# Editing a minibinder against an Acetobacter DsrE family protein

Target, a DsrE family protein from Acetobacter: MSHPETEKADTNRGLAFFLCDNDFNRLHSAFMLAASALAMNRKVILFATGLGTKTLCREDRFDAAWQAAEAGLTAQGIATMATLREMIVAMHADLLVCETGLRRTGLKAEDMIEGVKIVGIPTFLDLSHDYKVITF

Starting binder, 78 residues: MSLRERIREFSRLFLKIEYRRAAKAARAAGNEERVARLKRKYEENLEYVDREMADPDVDPLDFLADILTTTADFIDPN

This is the structural model for those sequences.
Amino acid sequence: MSHPETEKADTNRGLAFFLCDNDFNRLHSAFMLAASALAMNRKVILFATGLGTKTLCREDRFDAAWQAAEAGLTAQGIATMATLREMIVAMHADLLVCETGLRRTGLKAEDMIEGVKIVGIPTFLDLSHDYKVITF
Amino acid sequence: MSLRERIREFSRLFLKIEYRRAAKAARAAGNEERVARLKRKYEENLEYVDREMADPDVDPLDFLADILTTTADFIDPN
Repeated sequence: MSHPETEKADTNRGLAFFLCDNDFNRLHSAFMLAASALAMNRKVILFATGLGTKTLCREDRFDAAWQAAEAGLTAQGIATMATLREMIVAMHADLLVCETGLRRTGLKAEDMIEGVKIVGIPTFLDLSHDYKVITF
Repeated sequence: MSLRERIREFSRLFLKIEYRRAAKAARAAGNEERVARLKRKYEENLEYVDREMADPDVDPLDFLADILTTTADFIDPN
């Protein structure tokens, strides 16, 4: 029995990432997954909130621990967060941060990379209603 | 656009970004020999990506995974 319309819709389903943790390893995995999804022509939303808000800040806002983790990836020959972030931007992922996340972390809108929109959780839920939601 | 064509474009963009960042660091360190080596490797890898994605026997999803998880094979990290 054939279901061509359902199968076509399933193959185009977007992925919406709810990023609330500041653990570098979890975030790196999330960005690997997001970049892979974009490579496979899937729509991607990244919504950073809570302690995860810093994942969308400008590269020069990252601290020494972040830079050490990046250096570790380089030493292991694995794609760095900086490269993955550039890919995700260049491939037009929707980039969102939560206002409360900015306040909780002490970051401001000017600290975010270009293209980030400040929205609340209800807006994220509305934008992602047809997406598969993944929490990191 | 086909899955293979999309992954080819993704892989070429990934290599361009990695090359640009690595070359910038090498130039800042005054290492012109490394800059030249990085450029040659980058050009070779672009040809490799194009050949692999044109080969119907290559699984494009396995290729995508390799680009992201074995970057050292494509970019000299030194």

The site is largely helical. The target offers a nonpolar surface including Met32, Ala35, Ala39, Met40, Met87 and Met91, acidic groups at Glu59 and Glu86, and a loop from Gly77 to Ala79. The binder meets it with its first, third and fourth helices.

Every structure and binding effect here is computed, not measured. Each candidate is compared with the parent, the best design so far. Target residues are identified as such; all others are the binder's.

## L13N, R20M, R21N and L68I

Leu13 packs against target Met87, Arg20 pairs with target Glu86, and Arg21 with target Glu59 and Glu86. Leu68 touches target Met32 and shares a backbone hydrogen bond with target Ala79. Could you say whether these edits are likely to hurt the interaction?

Prediction: Yes, badly. The candidate has no reliable placement on the target, so its contacts are unknown. Removing both arginines and a nonpolar contact together may be too much.

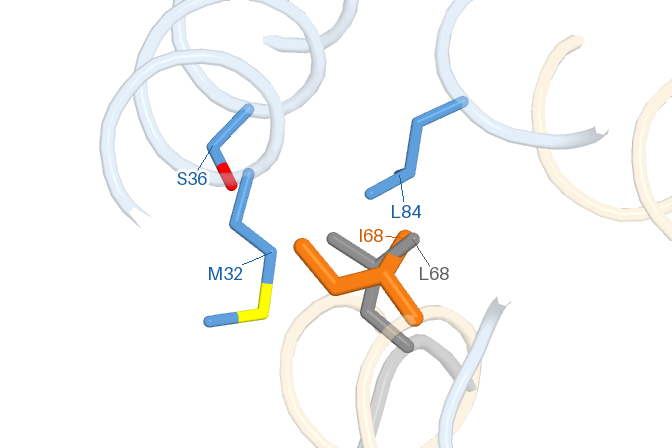
L68I beside target Met32, Ser36 and Leu84, with the old side chain gray, the new one orange and target residues blue. Here and below, any dashes link polar atoms that lie close in one sampled model; the text follows the consensus of the predictions, so the two can differ.

## F10Y and R21Q

Phe10 sits among target Ala35, Ala39, Met87 and Met91, while Arg21 forms its salt bridges. Do these edits improve, impair or maintain binding?

Prediction: They likely impair it greatly. Tyr10 keeps the same neighbors, but Gln21 only grazes the target, and Leu68 loses its backbone bond. The lost charge and a hydroxyl in nonpolar surroundings could both contribute.

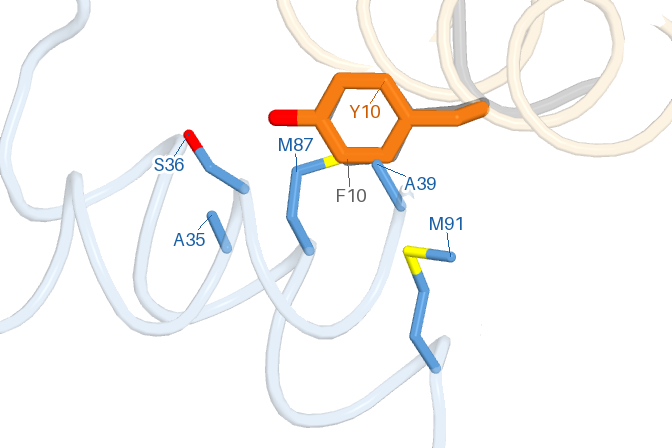
F10Y among target Ala35, Ala39, Met87 and Met91.

## T70N and A72K

Thr70, in a loop, brushes target Gly77, and Ala72 bonds to that glycine backbone to backbone. What are these edits likely to do to binding?

Prediction: Likely enhance it. Asn70 makes a backbone bond with target Gly77, and Thr71 adds a hydrogen bond and packing there. Lys72 bonds to the backbone of target Ala75 and lies against that residue and the glycine. The pair seems to fit the target loop more closely, and this candidate becomes the parent.

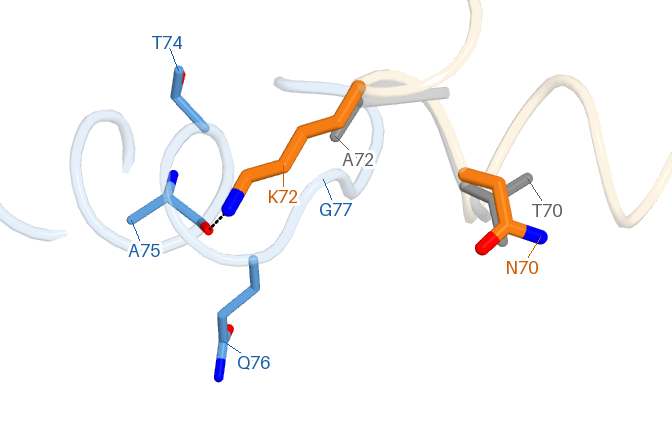
A72K and T70N near target Ala75, Gln76 and Gly77.

## R6Y and R21Q

In the new parent, Arg6 rests against target Asn41, and Arg21 still pairs with both target glutamates. In short, what effect on binding is expected?

Prediction: Expected to diminish it. Tyr6 hydrogen-bonds to target Asn41 and Gln21 to target Thr83, but these neutral bonds apparently cannot replace the salt bridges.

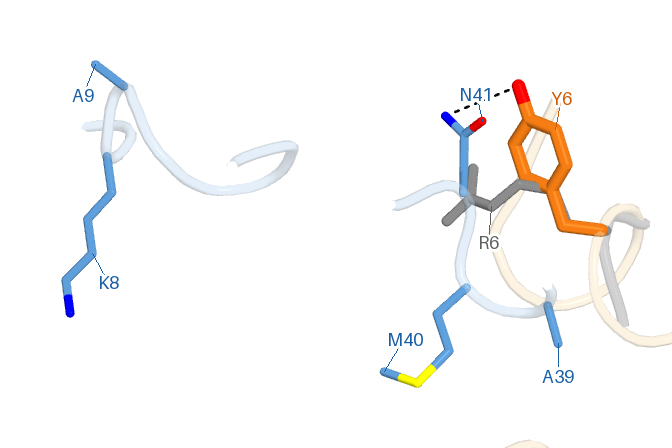
R6Y near target Ala39, Met40 and Asn41.

## R4Q and R21A

Arg4 has no lasting target contact, whereas Arg21 reaches target Glu59 and Glu86. In which direction, if any, does binding move?

Prediction: Downward. Neither new residue holds a contact. Since position 4 has none to lose, the missing Arg21 salt bridges are the likeliest cause.

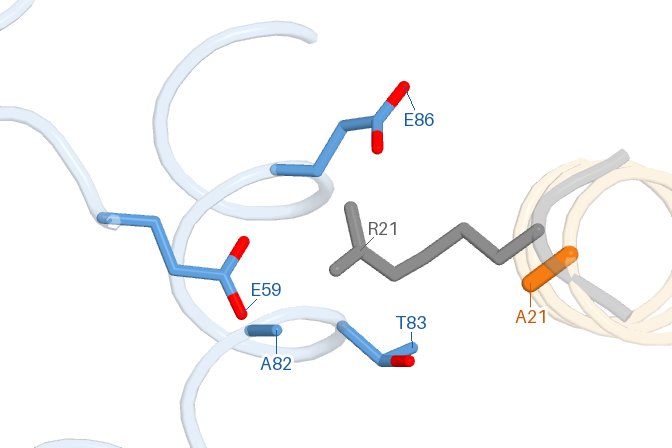
R21A near target Glu59, Thr83 and Glu86.

## F10L, E18L, R21K and T69V

Phe10 occupies its nonpolar patch, Glu18 hydrogen-bonds to target Thr83, Arg21 makes salt bridges, and Thr69 skims target Met32 and the loop. Is this an upgrade?

Prediction: No, a downgrade. Lys21 preserves the salt bridges and Val69 packs against target Ile78, but Leu18 loses the hydrogen bond and Leu10 reaches only target Ala39 and Met91. Leu13 and Leu64 also lose contacts, so thinner nonpolar packing is a plausible cause.

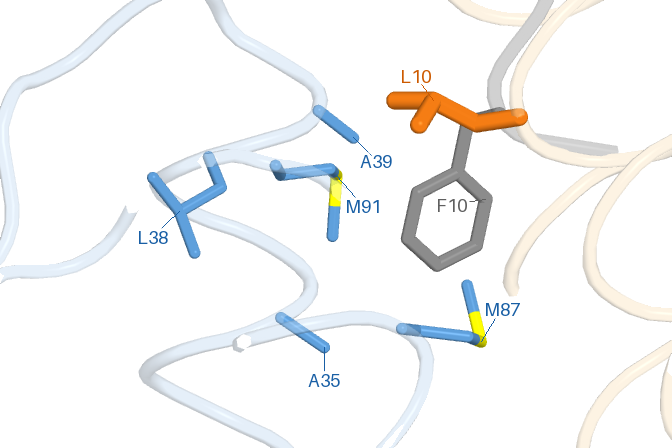
F10L near target Ala35, Ala39, Met87 and Met91.

## D57R and I75H

Neither Asp57, in a loop, nor Ile75, in the fourth helix, steadily touches the target. Would these edits hurt the interaction?

Prediction: No, it probably stays about the same. The new residues also remain off the interface, which may explain why even a charge reversal passes. The parent is kept.

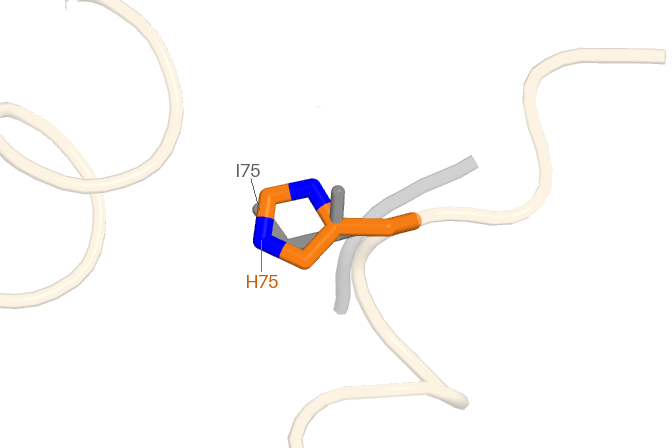
I75H, with no target residue close enough to draw.

## R6K, I17M, R21H and T69L

Arg6 touches target Asn41, and Ile17 spans target Thr83, Glu86 and Met87. Arg21 pairs with the glutamates, and Thr69 makes only glancing contact. Is binding improved, impaired or maintained?

Prediction: Likely impaired. Lys6 adds contacts with target Ala39 and Met91, and Leu69 stays peripheral. Met17 and His21, however, retain only target Glu86, histidine through a hydrogen bond. Those losses probably outweigh the gain.

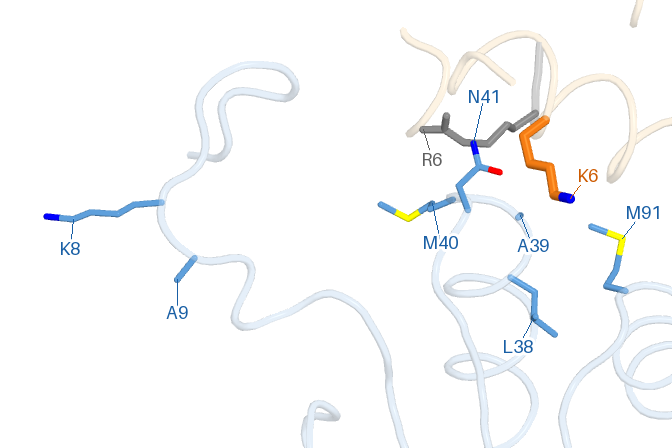
R6K near target Ala39, Asn41 and Met91.

## S2G, F10W, I17N and T71Y

Ser2 has no steady contact, Phe10 and Ile17 flank target Met87, and Thr71 grips target Gly77 through hydrogen bonds and packing. What is this likely to do to binding?

Prediction: Likely diminish it sharply. Trp10 keeps its neighbors and bonds to the backbone of target Ala35, but Asn17 scarcely makes contact. Tyr71 keeps only its backbone bond, and Asn70 loses its own. Loosening two regions at once may explain the drop.

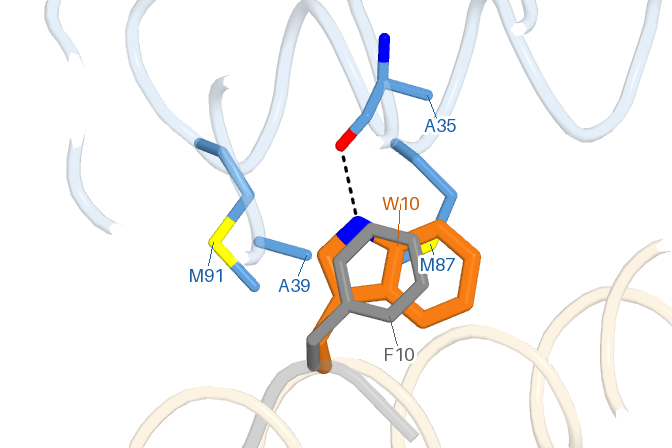
F10W among target Ala35, Ala39, Met87 and Met91.

## L13W and T69W

Leu13 lies against target Met87, while Thr69 brushes target Met32 and the loop. Briefly, what is the expected effect?

Prediction: Expected to diminish binding greatly. Trp13 reaches target Met87 and Ala90, and Trp69 packs against target Met32 and Ile78. These added contacts do not explain the result, though the bulky rings might strain the fit.

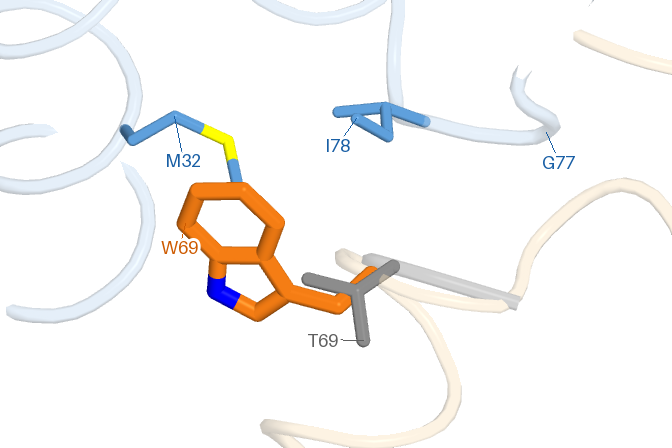
T69W near target Met32, Gly77 and Ile78.

## L13G and L61M

Leu13 contacts target Met87, and Leu61 contacts target Met40. Which way does binding shift, if at all?

Prediction: Downward. Met61 preserves its contact, but Gly13 hardly reaches the target, and Leu68 leaves target Met32. Glycine removes a nonpolar side chain and tends to destabilize helices, making it the likelier cause.

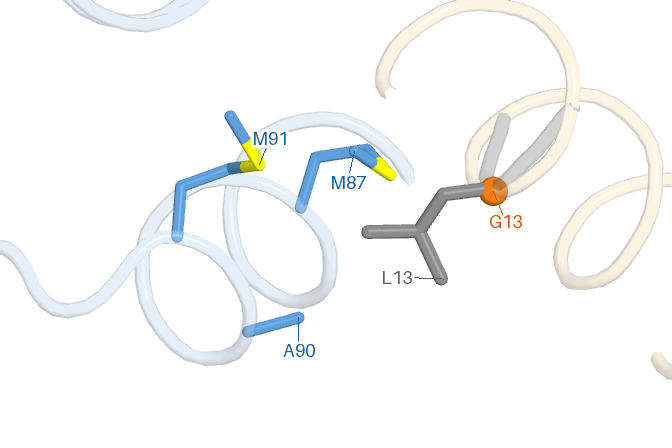
L13G near target Met87, Ala90 and Met91.

## E33A and L61A

Glu33, in the second helix, has no steady contact, and Leu61 packs against target Met40. Is this candidate an upgrade?

Prediction: No, more of a sidegrade. Neither alanine engages the target, but Leu64 now touches target Met40, perhaps compensating. The parent stays.

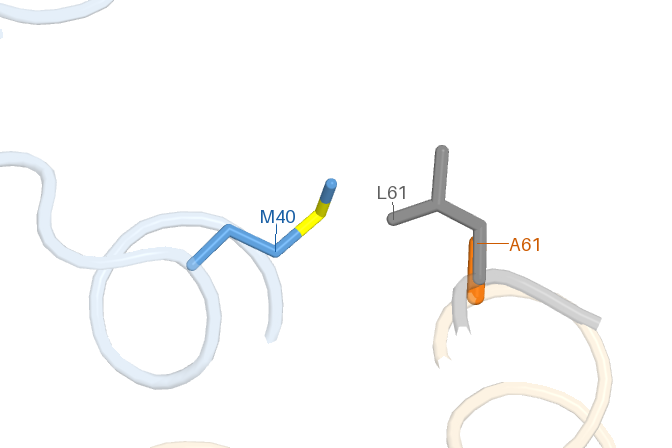
L61A beside target Met40.

## F14V and E18I

Phe14 covers target Ala79, Thr83 and Met87, and Glu18 hydrogen-bonds to that threonine. Could you tell me whether the interaction is likely to suffer?

Prediction: Yes, it likely does. Val14 retains only target Met87, and Ile18 just grazes target Thr83. Despite new contacts elsewhere, valine seems too small to replace the ring, although the edits are not separated.

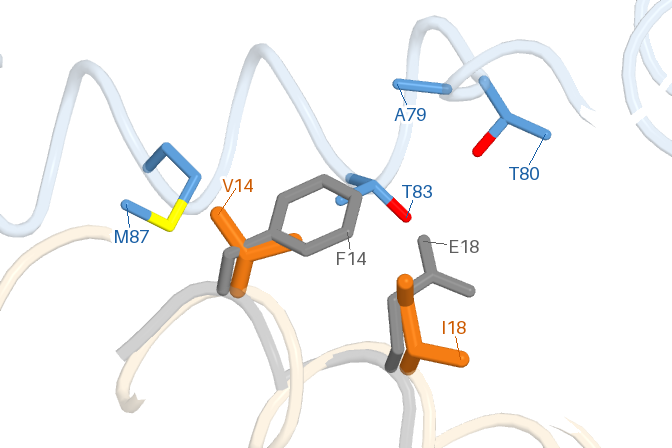
F14V and E18I near target Ala79, Thr83 and Met87.

## S2D, R6Q, L13R and R21L

Ser2 is off the interface, Arg6 touches target Asn41, Leu13 touches target Met87, and Arg21 pairs with the glutamates. Do these edits improve, impair or maintain binding?

Prediction: They likely impair it. Gln6 bonds to the backbone of target Leu38, and Arg13 reaches target Met87 and Ala90, but Leu21 cannot form salt bridges. That loss, and a charge beside nonpolar residues, may both count.

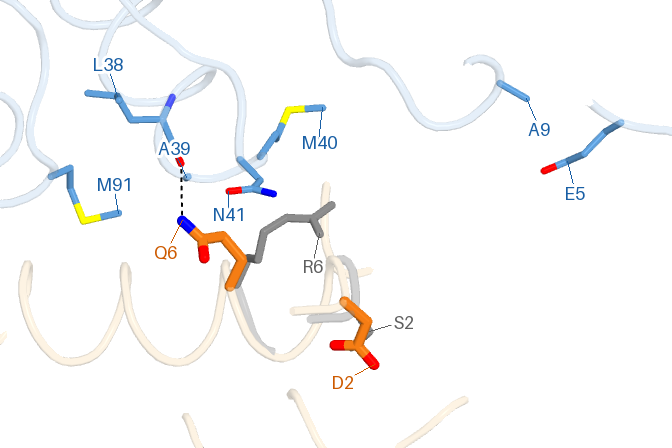
R6Q and S2D near target Glu5, Leu38, Ala39 and Asn41.

## F10L, L64I, L68A and K72E

Phe10 fills its patch, Leu64 touches target Ser36 and Ala39, Leu68 touches target Met32, and Lys72 bonds to target Ala75. What is likely to happen to binding?

Prediction: It likely weakens. Leu10 misses target Ala35, Ile64 loses steady contact, Ala68 keeps only its backbone bond, and Glu72 merely skims the loop. The cost may be spread across these losses.

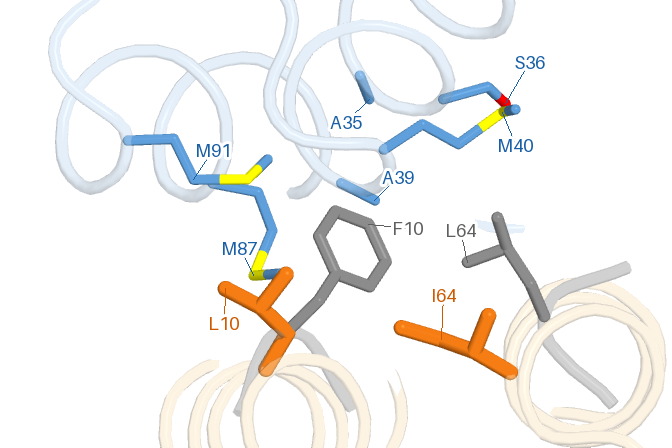
F10L and L64I near target Ala35, Ser36, Ala39 and Met87.

## L13Q and I17L

Leu13 and Ile17 both pack against target Met87, with Ile17 also touching target Thr83 and Glu86. What effect is expected?

Prediction: Expected to diminish binding severely. Gln13 still meets target Met87, and Leu17 loses only target Thr83. Such small contact changes explain little, though a polar amide may suit the methionine poorly, and leucine lacks isoleucine's branching near the backbone.

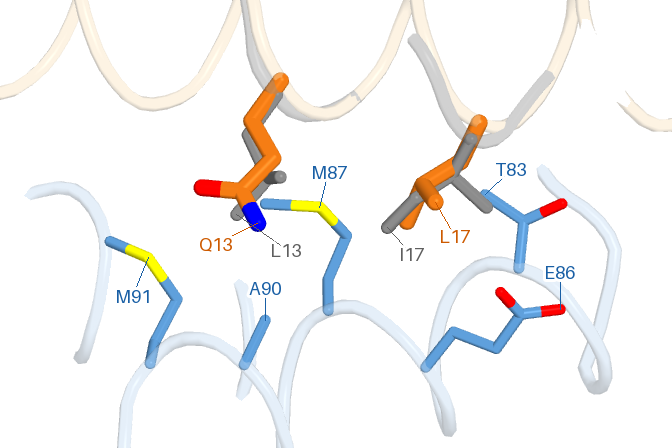
I17L and L13Q near target Thr83, Glu86 and Met87.

## I67L and N70I

Ile67 has no steady contact, while Asn70 shares a backbone bond with target Gly77. What is the direction of any change in binding?

Prediction: Downward. Leu67 stays off the interface, Ile70 loses the bond, and Thr71 stops packing against the glycine. Because the bond uses the backbone, asparagine may matter by permitting the necessary loop shape.

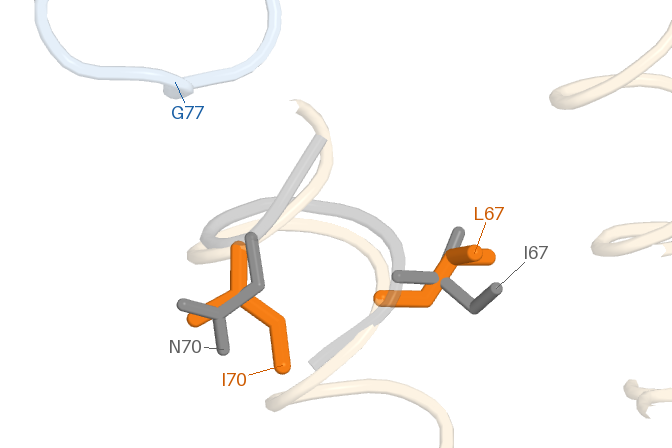
N70I and I67L near target Gly77.

## L3F, F10E, N70Y and T71Y

Leu3 touches target Met40, Phe10 sits in its nonpolar patch, and Asn70 and Thr71 bond to target Gly77. Is this an upgrade?

Prediction: No, a major downgrade. Phe3 keeps its contact and Tyr71 spreads along the loop, but Tyr70 loses its bond and Glu10 loses target Ala35 and Met87. Other leucines lose packing too. A carboxylate in this oily patch is probably costly, though it is not tested alone.

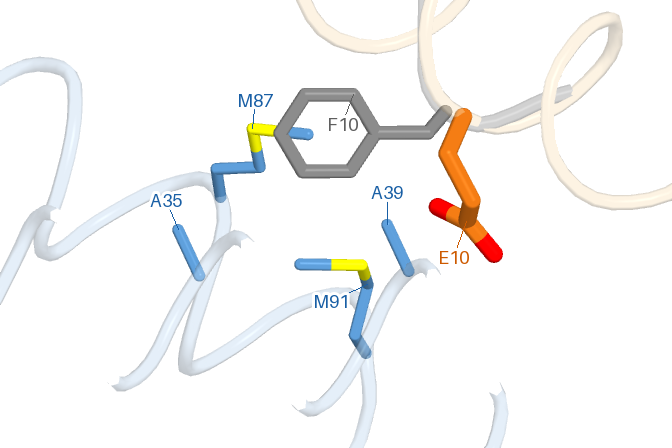
F10E near target Ala35, Ala39, Met87 and Met91.

## R6A, I17V, E18L and D66W

Arg6 touches target Asn41, Ile17 spans target Thr83, Glu86 and Met87, Glu18 bonds to that threonine, and Asp66 has no steady contact. Are these edits likely to hurt the interaction?

Prediction: No, they should help. Val17 keeps isoleucine's contacts and its branching near the backbone. Ala6 and Leu18 only graze the target, Trp66 stays off it, and Leu68 leaves target Met32. The contacts do not explain the gain, and no single edit can be credited. This candidate becomes the parent.

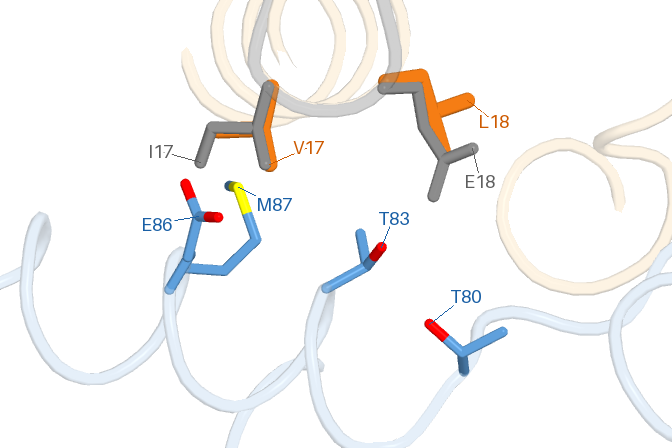
I17V and E18L near target Thr83, Glu86 and Met87.

## What this target wants

The best design carries R6A, I17V, E18L, D66W, T70N and A72K. It is predicted to bind better than the start, with a confidently modelled interface.

Final binder: MSLREAIREFSRLFLKVLYRRAAKAARAAGNEERVARLKRKYEENLEYVDREMADPDVDPLDFLAWILTNTKDFIDPN

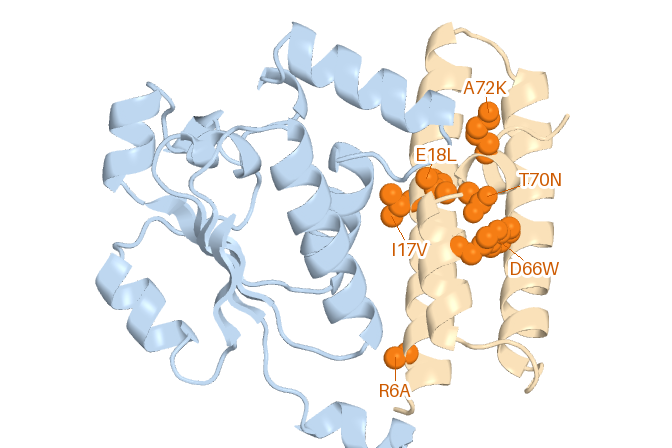
The final complex, with the target pale blue, the binder pale orange and side chains that differ from the start as orange spheres.

The predictions favor a nonpolar first-helix face around target Met87: phenylalanine at 10 and 14, leucine at 13, and valine or isoleucine at 17. They also favor Arg21 against target Glu59 and Glu86; lysine keeps those salt bridges, but appears only in a poorer candidate.

At the target loop, they favor Asn70, Thr71 and Lys72 bonding to the backbone of target Gly77 and Ala75, supported by Leu68's backbone bond to target Ala79. Leu3 and Leu64 extend the packing to target Met40, Ser36 and Ala39. Positions 6, 18 and 61 appear more forgiving.

Since edits come in groups, individual preferences remain inferences. The predictions argue against neutralizing position 21, shrinking the phenylalanines, placing polar or oversized side chains at 10 and 13, and putting bulky ones at 70 and 71. More contacts alone do not ensure better predicted binding.